The target was fatty acid binding protein 4, with the sequence: MCDHFVGTWKLLSSENFEDYMKELGVGFATRKMAGVAKPNVTISINGDVITIKTESTFKNTEVSFKLGEEFDETTADDRKTKNVITLDNGVLVQVQKWDGKETIIRRKVVDGNLVVECTMNNVSCKRTYEKA

The starting binder was a nanobody, numbered sequentially along its chain: QVQLVESGGGLVQPGGSLRLSCAASGFTVSKADMAWFRQAPGKEREGVSWLIKSGGLTTYVDSVKDRFTISRHNANNTVYLQMNMLKPEDTAIYYCAADVNERIDGKPKLVRYWGQGTQVTVSS

The predicted pose of the binder on its target:
């Protein structure tokens, strides 16, 4: 069910990421450095635990979770967040909440690429990763 | 209240050096993204150097790489720009900038603050 996500994915393209980060409240220096980074995303599954590891020259992050169960994440831009990730028609849907705000991160595999779409207050970005 | 005060500008010959200071008050410099911008006569203000909050990562516009260094000194709440091997094209008003997360009407908001600028003139 989630096997299509497993693997290492490298950034191929990025659309509107600057405006999405601005909507999140990310400062200009962080946006500039995160904007030029080309992260690798490694997704693995061990039993019912999914791990998403993001590695770049800017920042390394890693989360492990079970679908439907809330977990904590300190994001690359240093927000302390509460998260739930569910699977909805083949799409991993992450609802991330902090300070009374929320952002939604959707991950899906389309034509062999990992497509990550992030939305905050009607500002959306799309980051496409190819299989490494 | 947030305030940024630049100093250290002046007249210098090509090849010379200057160190700009940006003294901050009303927030802690390690908790805000900091940057230096410059504006030459008749041109738009452009970013020169950036320093992220907390971690100390820096980046620079290509034209100043290996010549300029941005740094932070937490004890005096000050950000510096060391400018070496100065060229006439570096002539500009230099501005310190900070993105500070404020609470306005109980809601978090990212606000950009600017200093007044300090003039750097590179001329024979």

The site centred on a helical stretch of the target, F28 to M33, and the preceding loop, G25 to G27, with F58, D77, D78, D99 and K101 nearby. The nanobody met it with all three binding loops, CDR1 to CDR3. Every structure and binding effect described here was inferred by computation, not observed. Each round mutated the best design so far, the parent sequence, and was judged against it.

The first round tested L110R, which can be thought of as a large downgrade to predicted binding. In CDR3, L110 had packed against target G25, whereas the arginine variant could not be placed reliably on the target. Glycine exposes bare backbone, which plausibly suited a compact nonpolar neighbour better than a long, charged one near target R31.

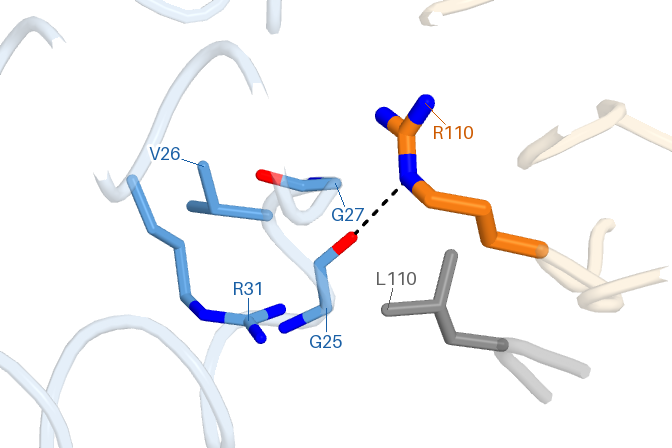
L110R beside target G25, V26, G27 and R31, with the old side chain gray, the new one orange and target residues blue. Only one of the repeated predictions is pictured each time, with dashes for its possible hydrogen bonds; a bond that most other predictions lack is treated as absent in the text.

With I52P/L110Q, predicted binding went down sharply. I52 in CDR2 had rested on target A29, T30 and M33, and L110 on G25, but no dependable complex emerged for the variant. Proline constrains the backbone and glutamine makes a nonpolar contact polar, so either could have been responsible.

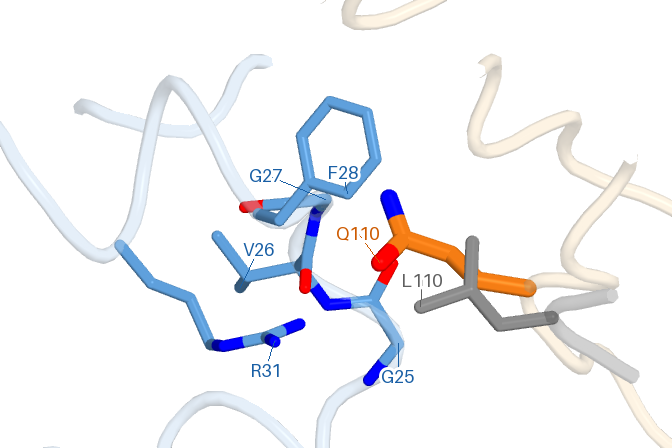
L110Q, laid onto the parent's pose, near target G25 to F28 and R31.

The effect of D99Y on modelled binding was strongly negative. The binder's D99, in CDR3, had packed against target G27 and F28, hydrogen-bonded to the F28 backbone and formed a salt bridge with R31. The variant's placement was uncertain, probably because a bulky, neutral ring could not replace a small carboxylate serving both backbone and charge.

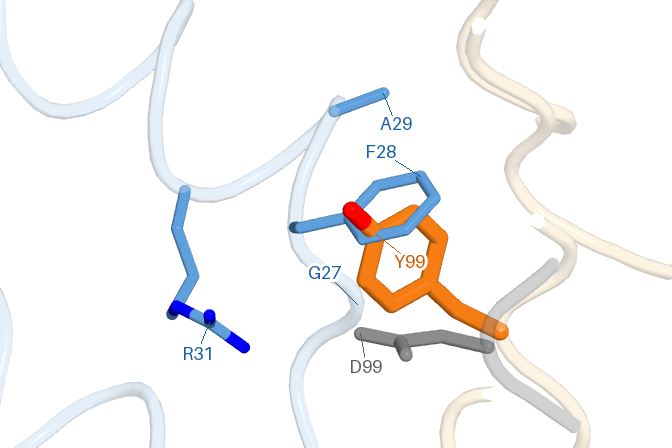
D99Y, laid onto the parent's pose, near target G27, F28, A29 and R31.

Once A97G/L110H was in the sequence, expected affinity was far lower. A97 in CDR3 had touched target F28, and the variant had no well-defined binding mode. Glycine removed that methyl group while histidine put a polar ring in place of the leucine against target G25; their contributions could not be separated.

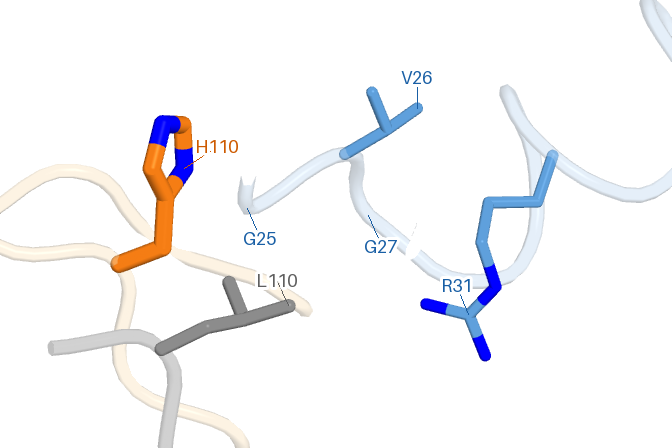
L110H near target G25, V26, G27 and R31.

W50D, in CDR2, amounted to a roughly neutral mutation for predicted binding. The tryptophan had lain against target F28, A29 and K32. In a different pose, the aspartate contacted G27 and A29 and hydrogen-bonded to the backbone of F28, A29 and T30 and to the T30 side chain. The binder's D33 had made those same bonds in the parent, suggesting that this start of a helix, with its exposed amide groups, welcomed a carboxylate. W50 was retained.

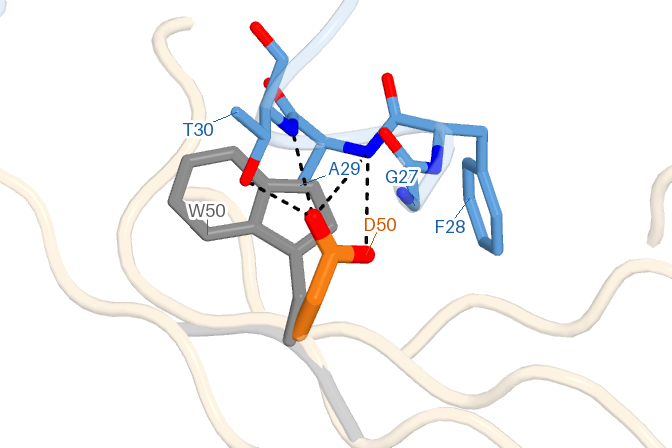
W50D, with the old binder laid onto the new pose, near target G27 to T30.

What K107R did to computed binding was to raise it. Neither lysine nor arginine at this CDR3 position kept a steady contact with the target, and the positive charge was conserved, so the contacts did not explain the gain. The variant became the parent sequence.

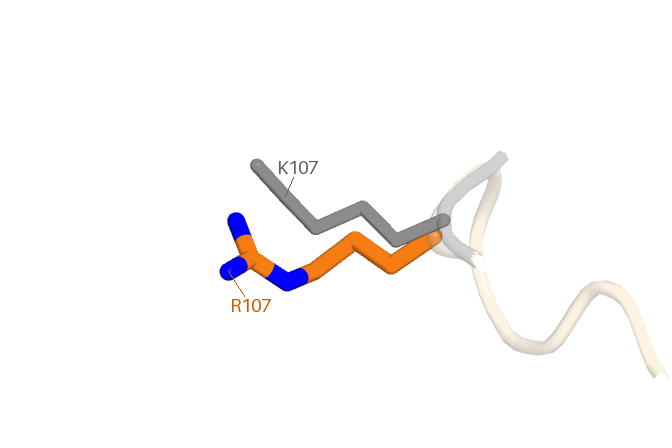
K107R, with the old binder laid onto the new pose and no target residue close enough to be drawn.

The predicted effect of A35V/S54K was heavily negative. A35 in CDR1 had packed against target F28, and S54 in CDR2 against D78, but the variant could not be positioned with confidence. Although lysine might have complemented D78, both mutations added bulk where small residues already touched the target, and either may have crowded the interface.

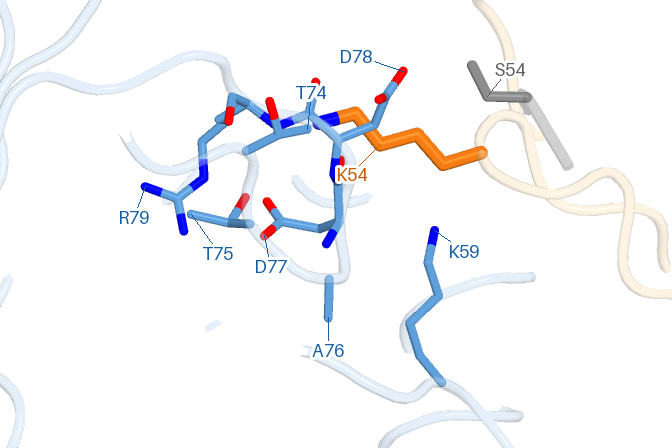
S54K, laid onto the parent's pose, near target K59 and T74 to R79.

With P108L/L110I in place, modelled affinity was much lower. These CDR3 positions had contacted target K101 and G25, respectively, and the variant yielded no trustworthy complex. Losing proline could have loosened the loop, or isoleucine's branching near the backbone could have spoiled the fit at G25; this round alone could not distinguish them.

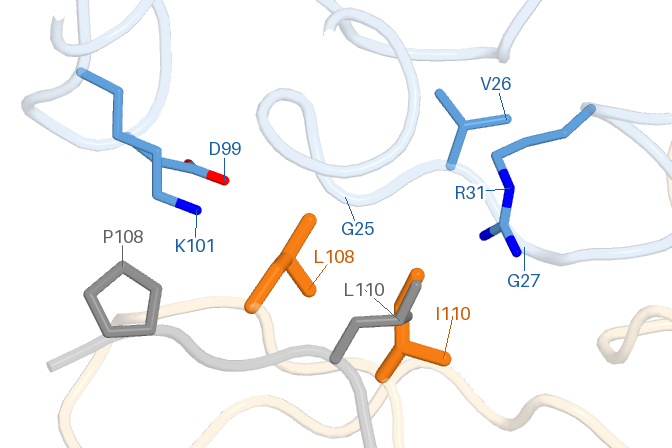
P108L/L110I near target G25 to G27, R31, D99 and K101.

W50Y is best regarded as neutral for predicted binding. Tyrosine covered target F28, A29 and K32 just as tryptophan had, suggesting that the smaller aromatic ring sufficed for this pose. It offered no clear advantage, and the parent sequence kept W50.

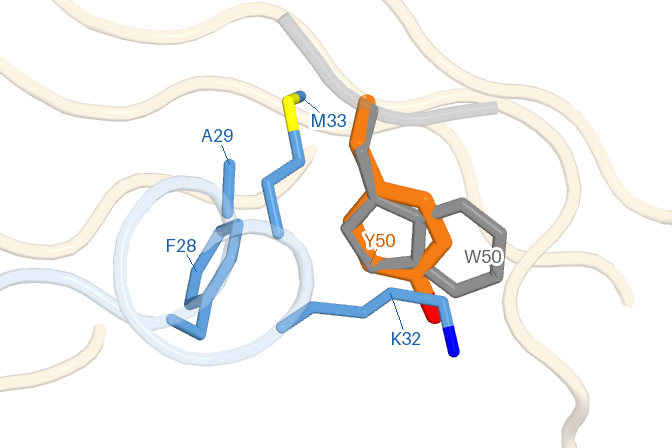
W50Y beside target F28, A29, K32 and M33.

Under I52V/P108L, computed binding went up. Valine preserved the isoleucine's contacts with target A29, T30 and M33. Where proline had packed against target K101, leucine packed against target D99 and made a backbone hydrogen bond to K101. Unlike proline, leucine has an amide hydrogen to donate, which may have helped, although neither mutation was tested alone. Both joined K107R in the parent sequence, and this tolerance of leucine at 108 cast suspicion on L110I in the earlier pair.

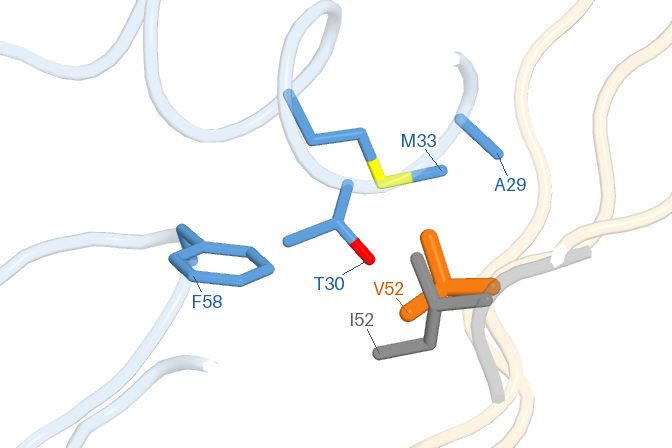
I52V beside target A29, T30, M33 and F58.

The effect of K53R on expected binding was negative. The CDR2 lysine had only grazed target D77 and D78, and the arginine brushed G27 instead. Elsewhere, the salt bridge between the binder's D99 and target R31 disappeared, so the cost of this conservative exchange may have been indirect.

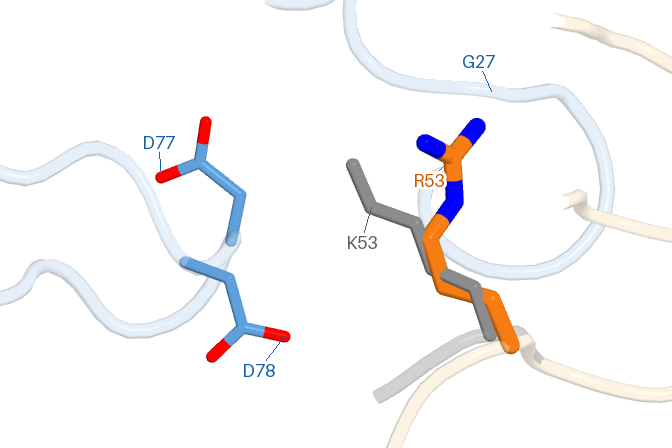
K53R near target G27, D77 and D78.

Once V52H was introduced, predicted affinity fell a long way. Histidine hydrogen-bonded to target T30 and still touched T30 and M33, but lost the valine's contact with A29. The binder's R103 also lost its salt bridge with target D99, and L108 its packing there. A larger, polar ring seemingly disturbed the wider fit by more than its hydrogen bond could repay.

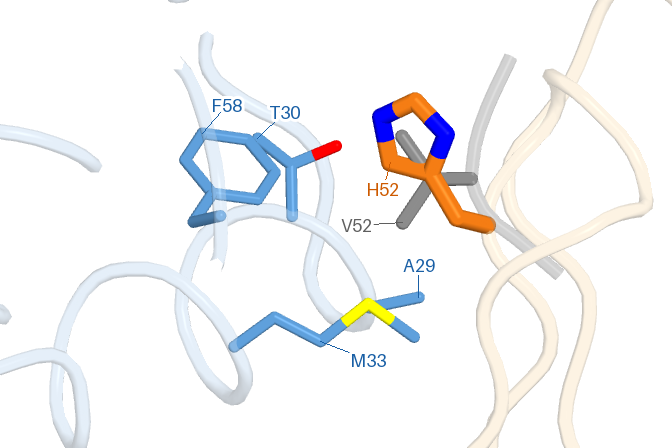
V52H beside target A29, T30, M33 and F58.

W50L/A97E represented a large downgrade to modelled binding. The pose shifted: position 50 moved from target A29 and K32 to T30 and M33, and glutamate only skimmed F28 and A29 where alanine had packed against F28. The binder's F37 gained contacts with F28 and A29, and L57 with target K59, but D33 lost its packing on G27 and F28 and its bond to the F28 backbone. Since position 50 had tolerated very different residues, a charge beside the F28 ring was the likelier, though unproven, cause.

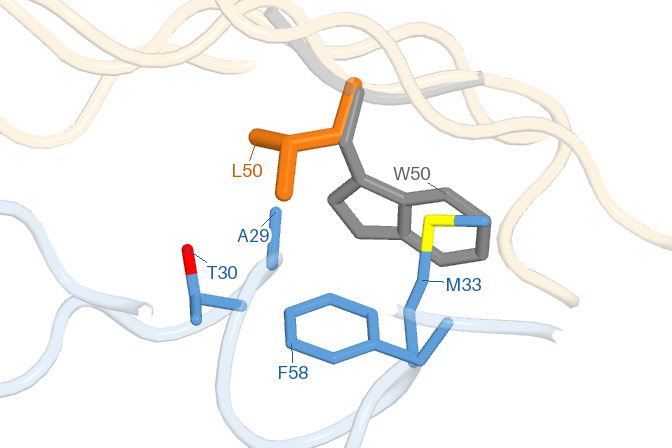
W50L, with the old binder laid onto the new pose, near target A29, T30, M33 and F58.

With L57T/L110A, expected binding dropped steeply. L57 in CDR2 had packed against target M33 and F58, and L110 by then against both G25 and G27. No reliable pose was found for the variant. Both mutations shortened a leucine and presumably gave up nonpolar contact, but the loss could not be assigned to either.

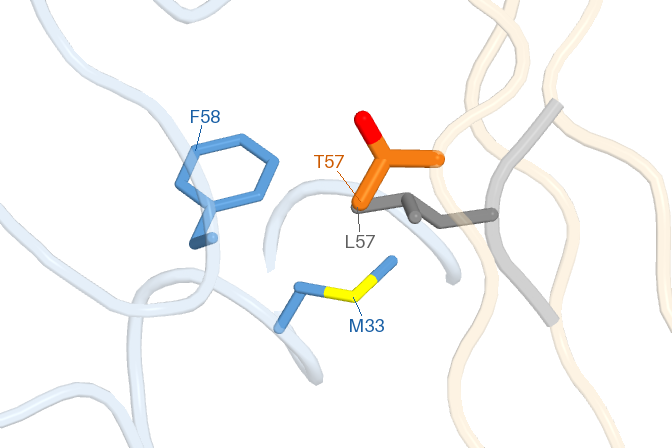
L57T beside target M33 and F58.

The effect of D33T/N101H on predicted binding was severely negative. D33 in CDR1 had packed along target G27 to T30, hydrogen-bonding to the backbone of F28, A29 and T30 and to the T30 side chain. The binder's N101, in CDR3, had bonded to the target G25 backbone. The variant had no convincing placement. Threonine probably could not cap the helix as the carboxylate had, though the histidine may also have contributed.

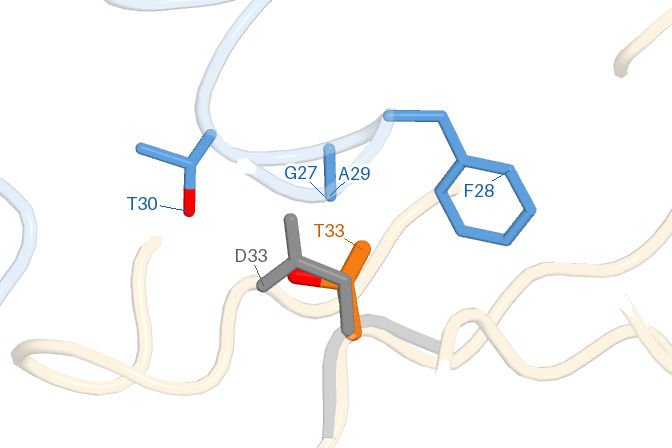
D33T, laid onto the parent's pose, near target G27 to T30.

The best design overall carried I52V/K107R/P108L, and it was predicted to bind better than the starting nanobody, through a confidently modelled interface. Its sequence was: QVQLVESGGGLVQPGGSLRLSCAASGFTVSKADMAWFRQAPGKEREGVSWLVKSGGLTTYVDSVKDRFTISRHNANNTVYLQMNMLKPEDTAIYYCAADVNERIDGRLKLVRYWGQGTQVTVSS

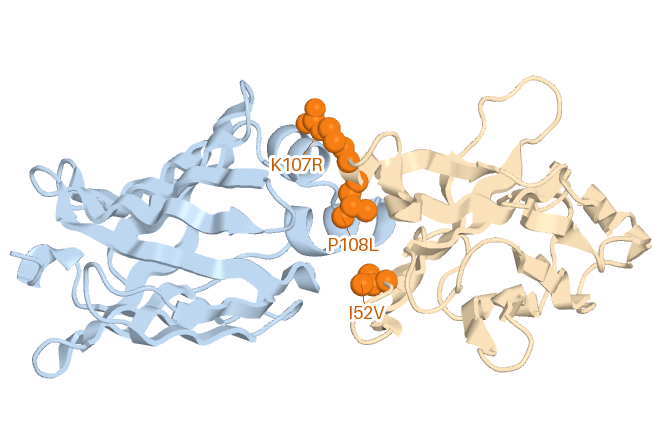
The whole final complex, with the target pale blue, the binder pale orange and the side chains that differ from the start as orange spheres.

Taken together, the predictions favored a binder with carboxylates at the start of the target helix: D33 for the backbone of F28 to T30, and D99 for the F28 backbone and R31. They favored small residues at binder positions 35 and 97 around target F28, and aliphatic ones at 52 and 57 against the surface formed by A29, T30, M33 and F58. Position 50 accepted either tryptophan or tyrosine in the same pose. In CDR3, the preferred design placed L110 and N101 at the target's glycine-rich loop, R103 and L108 at target D99, and arginine at 107 for reasons the contacts left open.

The predictions disfavored tyrosine at binder position 99, histidine at 52, and arginine at 53 or 110. Every variant that replaced L110 fared much worse, as did those altering D33, A35, L57 or A97, although apart from L110R these mutations were tested only in pairs.